The nanobody covered a largely helical surface of cell division cycle protein 27 homolog, where a patch of aromatic and aliphatic side chains lay between polar, often acidic, margins. None of the binders described here was made or assayed, and all structures and binding effects were predictions.

Target sequence: MATKEELYDQALTHFGNNELETAVTAFNMLVEQYPNDVDGHIGLGHAYERMGRYDDAIEAIKKAIEVDPNDPLNYTSLSMCYQRKGMIQEAEDAMAKSHQLQTGT

Starting nanobody: QVQLVESGGGVVQPGRSLRLSCAASGFTINDYQMGWYRQAPGKQRELVAYIVSLGDRTRYADSVKGRFTISRDNSKNTMYLQMNSLKPEDTAVYYCARLFGGDSEDVYWGQGTQVTVSS

The predicted pose of the binder on its target:
Amino acid sequence: MATKEELYDQALTHFGNNELETAVTAFNMLVEQYPNDVDGHIGLGHAYERMGRYDDAIEAIKKAIEVDPNDPLNYTSLSMCYQRKGMIQEAEDAMAKSHQLQTGT
Amino acid sequence: QVQLVESGGGVVQPGRSLRLSCAASGFTINDYQMGWYRQAPGKQRELVAYIVSLGDRTRYADSVKGRFTISRDNSKNTMYLQMNSLKPEDTAVYYCARLFGGDSEDVYWGQGTQVTVSS
């Protein structure tokens, strides 16, 4: 069984080398074994986003938000995926949440 | 335009320290997840260290845990890699990378800086 760190290292190594399907496979193994690891969900979402698989990206980013609802970057990422799909109201709502978190206590 | 400029590489003896810097321009470093990668001769480029926005989470490859520290100084728009207790197997070209965030889908790379650890 690969450790969380080994899976994350493999996934980001493949991601950085533009081997996106392999990166997604590694990120999926990571989140299956460690479903509360927010960084695994974030990485999976961005890998899907680079592949143009925006529905899959949104699903993964929403999981990241479920694990850590207070990181404004996740809402910015969600907004970008909605924009790519032409879902303007959803994109505006997500960006407003991101701004709220950047300025809130 | 996005630019990443690494500095701080060199030739050092085992057990010594180096500090790498990655000066960023064309974007705000705190809006992105950033990382250091390295590529040794004949090997694939591999992740060394990674830092999320806000600086709350860092991750390290097992081979560098306890020896390397990633950090950033947002006022200087610069990311750092402090490398302590250097070993010959740390010999590689080190690259900083802009990974996730903003509206860009591409990874951006610096030019790389050589680190050589030998007697």
């Amino acid at each position: 069984m690969a450790t969380k760190e080994e899976l994350y290292d493999q996934a980001l190594t493949h991601f950085g080398n533009n081997e996106l399907e392999t990166a997604v496979t590694a990120f999926n193994m990571l989140v299956e074994q460690y479903p509360n690891d927010v960084d695994g969900h974030i990485g999976l979402g961005h890998a899907y986003e680079r592949m143009g698989r925006y529905d899959d990206a949104i699903e993964a980013i929403k999981k990241a938000i479920e694990v850590d609802p207070n990181d404004p970057l996740n809402y910015t990422s969600l907004s970008m995926c909605y924009q790519r799909k032409g879902m303007i109201q959803e994109a505006e709502d997500a960006m407003a949440k991101s701004h709220q978190l950047q300025t809130g206590t | 335009q996005v630019q990443l400029v690494e500095s701080g590489g060199g030739v050092v003896q085992p057990g010594r320290s180096l500090r790498l810097s990655c000066a960023a321009s064309g974007f705000t470093i705190n809006d992105y997840q950033m990382g250091w990668y390295r590529q040794a001769p004949g090997k694939q480029r591999e992740l060394v260290a990674y830092i999320v926005s806000l600086g709350d989470r860092t991750r390290y490859a097992d081979s560098v845990k306890g020896r390397f520290t990633i950090s950033r100084d947002n006022s200087k728009n610069t990311m750092y890699l402090q490398m302590n207790s250097l070993k010959p197997e740390d010999t590689a070209v080190y690259y900083c990378a802009r990974l996730f965030g903003g509206d860009s889908e591409d990874v951006y790379w610096g030019q790389g800086t050589q680190v050589t650890v030998s007697s």

Residues were numbered sequentially along each chain, without an antibody numbering scheme. Each round made substitutions in the incumbent, the best binder so far, and was judged against it.

Round 1 combined Y50->L and R59->G in CDR2 with G102->S in CDR3. Y50 had hydrogen-bonded to target Y8 and lain against L12, R59 had formed salt bridges with target D37 and D39, and G102 had grazed target M80. The change was predicted to hurt binding severely. No reliable pose emerged, possibly because an aromatic contact and two ion pairs were removed together.

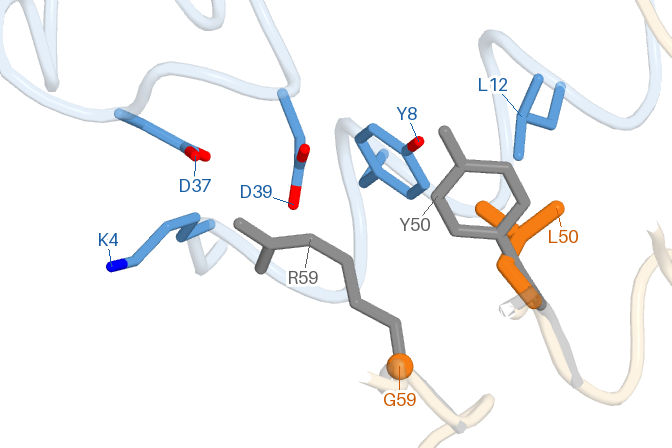
R59->G and Y50->L on the earlier pose, with old side chains gray, new ones orange, and target Y8, L12, D37 and D39 blue. Throughout, dashed lines are the polar contacts of just the one model drawn; the description keeps to bonds found in a majority of the models.

Round 2 made R59->E alone, replacing an arginine that had rested on target Y8 while pairing with the two aspartates. Predicted engagement of the target waned. The variant could not be placed with confidence, but a carboxylate would plausibly be repelled by target D37 and D39, despite the nearby K4.

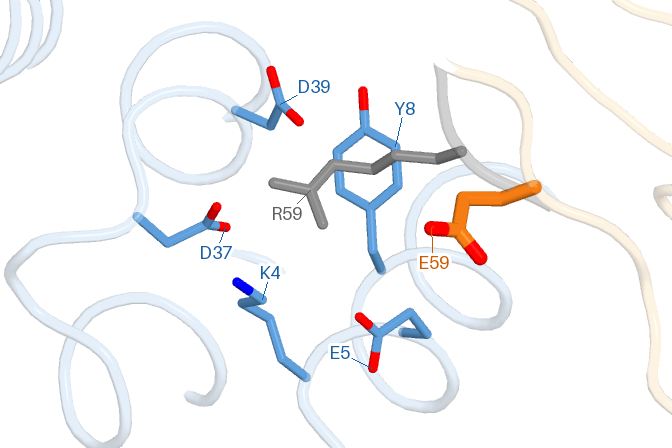
R59->E beside target K4, Y8, D37 and D39.

Round 3 introduced S53->L, L54->D and E105->D. The first two positions had only brushed the target, whereas E105 had bonded to target Y54 and R84 while pressing against the like-charged E49. With these substitutions in place, modelled binding stayed about level, and the incumbent was retained. D105 lay against target H46, R50 and still E49, while D54 approached another acid, target D39. Shortening the side chain at 105 had apparently left its charge conflict unresolved.

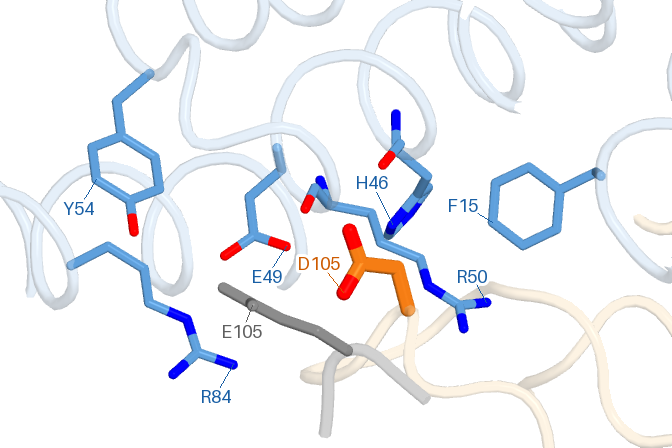
E105->D among target H46, E49, R50, Y54 and R84.

Round 4 brought together Q33->Y, R59->W and G101->Y. Q33, in CDR1, had skimmed target I42, G101 had skimmed target H46 and L73, and R59 had supplied its two salt bridges. Following these substitutions, the complex showed greatly impaired predicted binding. Its geometry was uncertain, and either the lost charge or the bulk of three new aromatic residues could have been responsible.

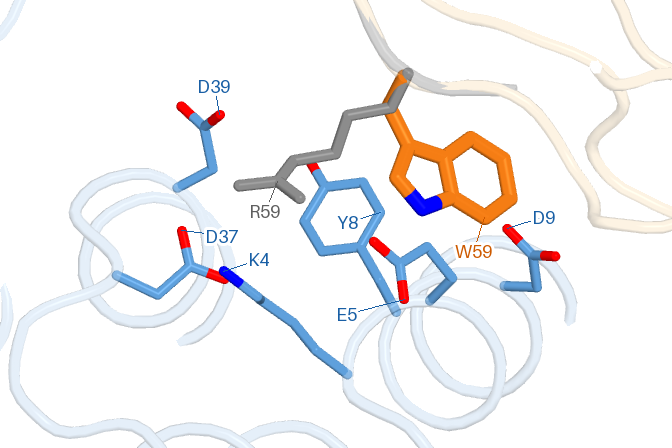
R59->W on the earlier pose, near target Y8, D37 and D39.

Round 5 comprised S53->H, F100->S and G102->M. S53 and G102 had made marginal contacts, while F100 had nestled among target L12, F15, G43 and H46. The computed verdict was weaker binding than the incumbent's. No dependable pose was obtained. Serine would be unlikely to fill the space left by a phenyl ring, although its effect was not isolated.

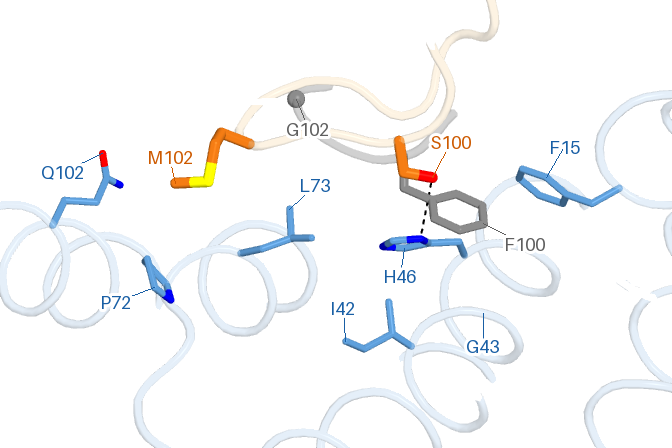
F100->S and G102->M with target F15, G43, H46 and L73.

Round 6 applied Y50->L, F100->L and D103->P. Both aromatic residues had contacted target L12 and its neighbours, and D103 had leaned on target M80. With these substitutions, the modelled binder appeared to hold the target far less tightly. It had no well-defined placement. Leucine may have been a poor substitute for broad, flat rings, or proline may have distorted CDR3.

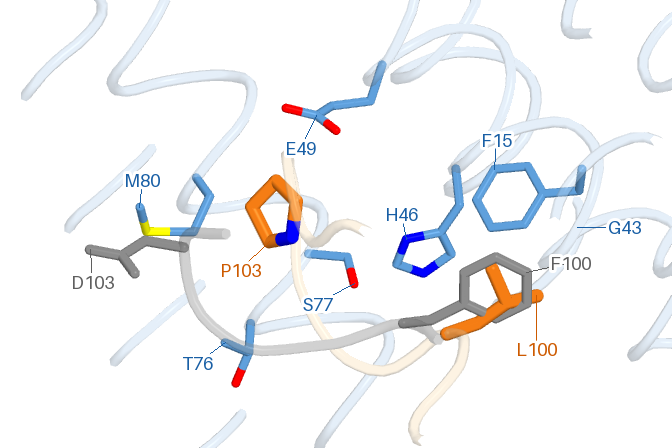
F100->L and D103->P with target F15, G43, H46 and M80.

Round 7 examined S53->Y, at a serine that had scarcely reached target D71 and L73. The substitution was predicted to hurt binding. The tyrosine hydrogen-bonded to target D71 and settled against L73, while binder R59 lost its packing on target D39. Since new contacts also formed elsewhere, the interface offered no clear explanation for the decline.

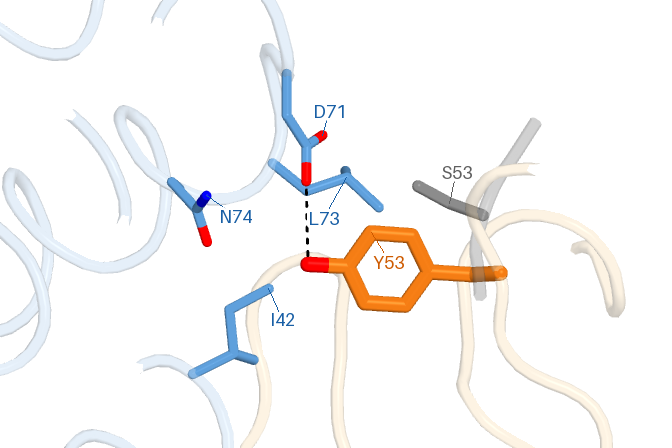
S53->Y beside target I42, D71, L73 and N74.

Round 8 joined R57->V, R59->K and L99->W. Both arginines had formed salt bridges with target D39, and L99 had lightly touched target F15. Computed engagement of the target waned sharply, and no trustworthy pose was found. A single lysine may not have replaced two arginines at the acidic patch, though the larger residue at 99 could also have contributed.

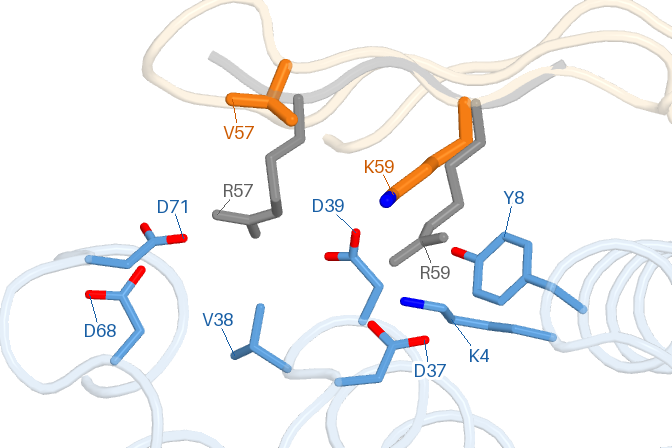
R59->K and R57->V on the earlier pose, near target Y8, D37 and D39.

Round 9 made E105->S alone, removing the glutamate that had paired with target R84 and hydrogen-bonded to Y54 but crowded E49. With serine in place, predicted binding rose greatly, and the variant became the incumbent. S105 hydrogen-bonded to target H46 and E49 and fitted against R50, while binder L47, L99 and F100 gained packing. A small, neutral hydroxyl had probably turned a repulsive neighbour into a partner, which outweighed the lost salt bridge.

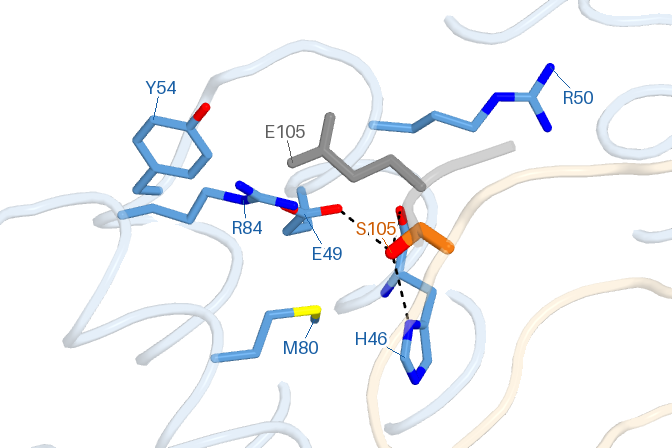
E105->S among target H46, E49, R50, Y54 and R84.

Round 10 added R57->Y, G101->D and S105->I to that design. R57 had paired with target D39, the G101 backbone had bonded to target H46, and S105 had bonded to target H46 and E49. Following these substitutions, the complex showed much poorer predicted binding and no reliable pose. Tyrosine lacked the charge and isoleucine the hydroxyl for the former interactions, which may have explained the loss.

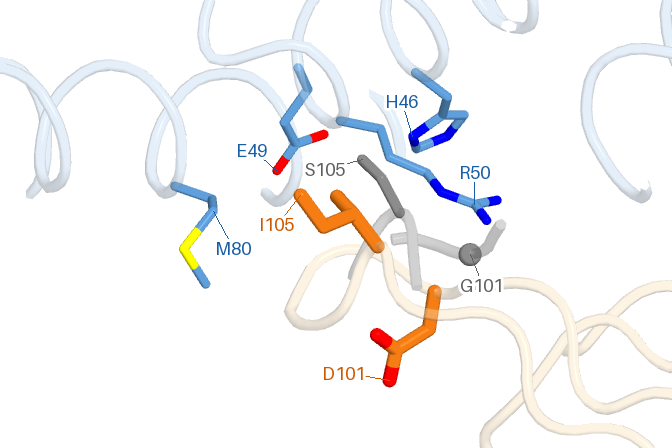
S105->I and G101->D with target H46, E49, R50 and M80.

Round 11 involved Q33->L, V52->F and D103->G. All three had made only glancing contacts, Q33 with target Y8, V52 with target D39, and D103 with target T76 and M80. Binding was computed to be stronger than the incumbent's, and all three substitutions were carried forward. L33 now rested on target Y8 and L12, and F52 on target Y8 and D39, while G103 remained peripheral. Fuller burial of the target tyrosine was a likely cause, though no one substitution could be credited.

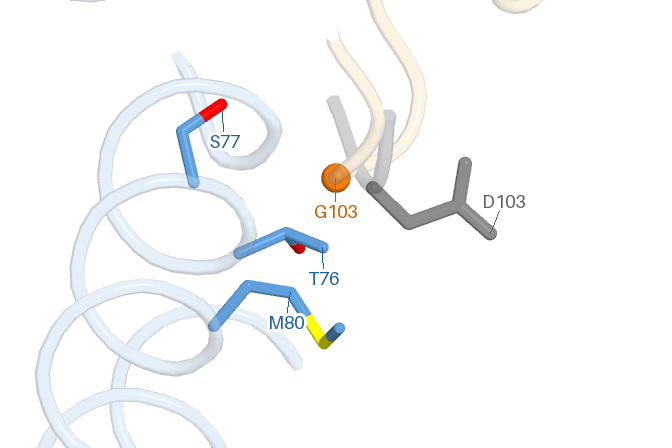
D103->G near target T76, S77 and M80.

Round 12 altered CDR3 through F100->D, G101->Q and S105->N. F100 had covered target L12, F15, G43 and H46, G101 had grazed that histidine, and S105 had bonded to it and to target E49. The resulting binder appeared, in the prediction, to bind far less tightly. Its position was unresolved, but placing a carboxylate on a mostly nonpolar patch was presumably costly.

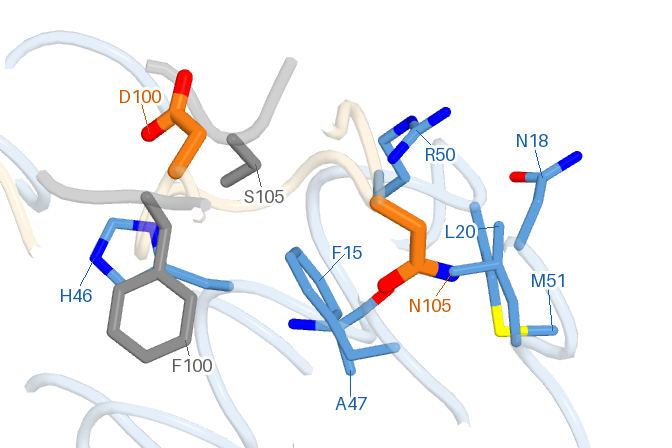
F100->D and S105->N on the earlier pose, near target F15, H46 and R50.

Round 13 combined L54->G, F100->W and G103->D. L54 had lain on target L73, F100 had occupied the patch around target F15, and G103 had skirted target M80 and its neighbours. The change was predicted to help binding, and this variant became the incumbent. W100 kept the phenylalanine's contacts and also reached target Y8 and F27. G54 made no persistent contact and the restored D103 very little, but the binder's G102 backbone bonded to target S77. The larger indole probably filled the site better, although the other two substitutions may have shared in the gain.

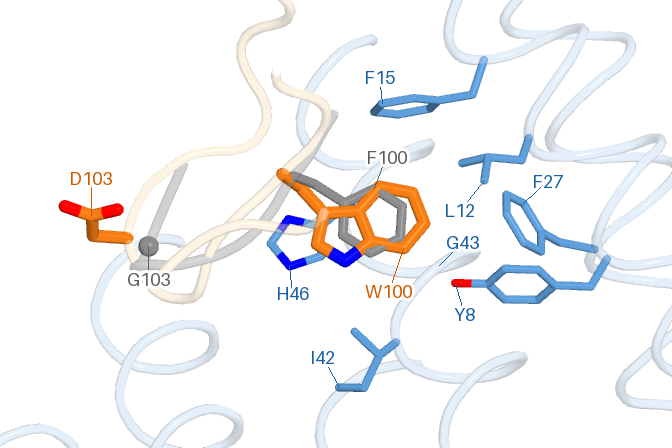
F100->W and G103->D with target Y8, L12, F15, F27 and H46.

Round 14 introduced Y50->M, W100->T and G102->L. Y50 had contacted target Y8 and L12 and hydrogen-bonded to D9, W100 had filled the nonpolar site, and G102 had held target S77 through its backbone. Predicted engagement waned steeply, leaving no credible pose. Losing two rings seemed a likely cause, and leucine may also have disfavoured a backbone shape available to glycine.

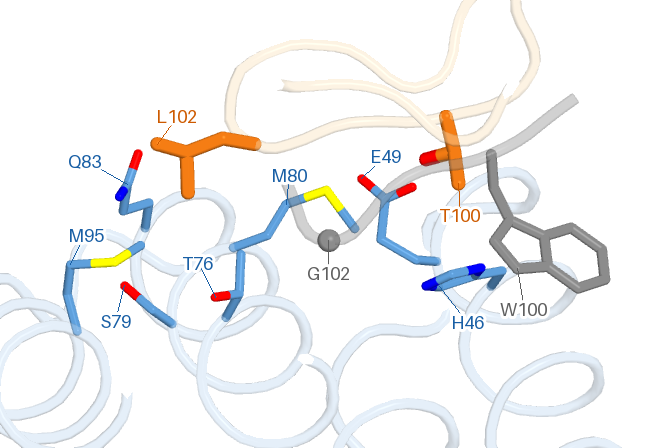
W100->T and G102->L with target H46, E49, T76 and M80.

Round 15 consisted of L99->W, D103->A and S105->T. L99 had sat against target L12 and F15, D103 had brushed target T76 and M80, and S105 had bonded to target H46 and E49. With these in place, modelled binding fell a long way. W99 added a bond to the backbone of target L12, and A103 met target M80. However, T105 lacked the serine's hydrogen bonds, and binder G102 released target S77. Added bulk may have shifted CDR3 away from its polar partners.

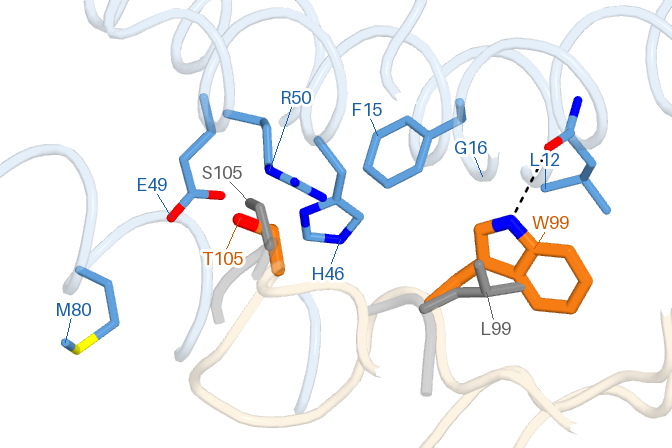
S105->T and L99->W with target L12, F15, H46 and E49.

Round 16 changed three consecutive residues, D103->N, S104->R and S105->T. The first two had made faint contacts around target M80, whereas S105 had bridged target H46 and E49. Following these substitutions, the complex showed impaired predicted binding. N103 and T105 lay against target M80, which R104 hardly reached. T105 bonded to target E49 and R50 but no longer to H46, and binder W100 gained a bond to that histidine while leaving target Y8. Threonine's extra methyl group may have fitted poorly, although it was never examined alone.

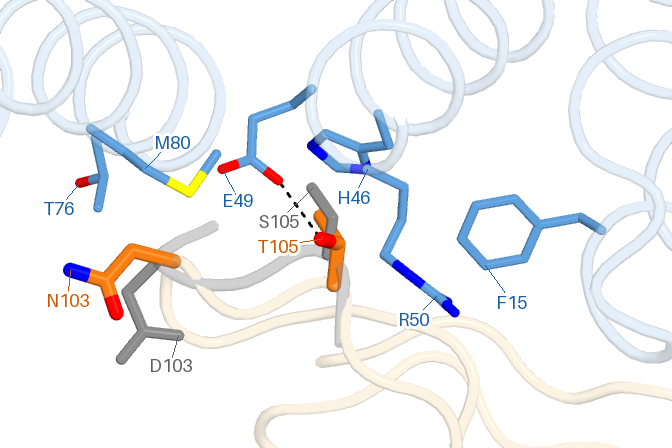
S105->T and D103->N with target H46, E49, R50 and M80.

Round 17 made L33->V, shortening a side chain that had rested on target L12. The computed verdict was far weaker binding than the incumbent's. V33 had no lasting target contact, binder Y50 lost its hold on target D9, and binder R59 shifted toward target Y8 and D37. Valine seemed too short to reach the target or support its neighbours. Because the original glutamine had also made little contact, the lost packing alone did not explain so large a decline.

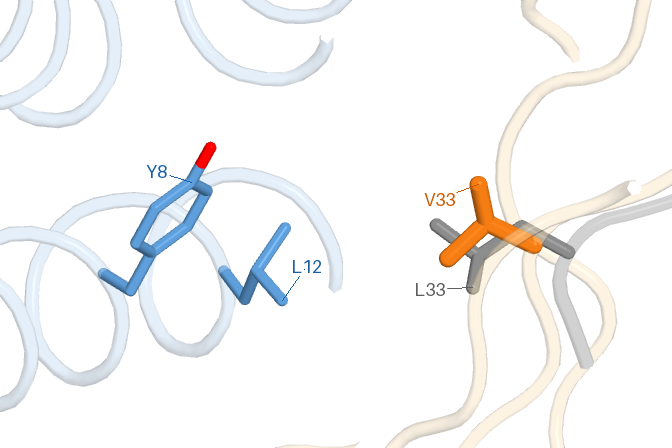
L33->V beside target Y8 and L12.

The best design overall was that of round 13, which carried Q33->L, V52->F, L54->G, F100->W and E105->S. Its interface was modelled with confidence, and its predicted binding was far better than that of the starting nanobody.

Final nanobody: QVQLVESGGGVVQPGRSLRLSCAASGFTINDYLMGWYRQAPGKQRELVAYIFSGGDRTRYADSVKGRFTISRDNSKNTMYLQMNSLKPEDTAVYYCARLWGGDSSDVYWGQGTQVTVSS

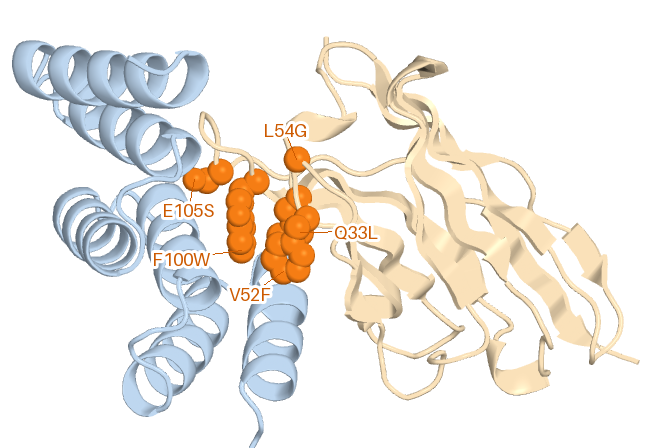
The whole final complex, with the target pale blue, the binder pale orange, and side chains differing from the start as orange spheres.

Taken together, the predictions favoured broad nonpolar coverage of target Y8, L12 and F15. The binder supplied this with a large aromatic residue at 100, rings at 50 and 52, and leucines at 33 and 99, supported by framework Y37, L47 and W109. At the margins they favoured arginines at binder positions 57 and 59, facing target D39, and a small neutral hydroxyl at 105, facing target H46 and E49. Glycines at 101 and 102 contributed backbone hydrogen bonds to target H46 and S77.

The firmest preferences came from single substitutions, which argued against glutamate at 59 or 105, valine at 33 and tyrosine at 53. Combined substitutions suggested, less securely, avoiding smaller residues at 50 and 100 and extra bulk at 99, 101, 102 and 105. Additional contacts did not by themselves improve predicted binding, which was best when large side chains filled the nonpolar centre and the surrounding residues suited the target's acidic rim.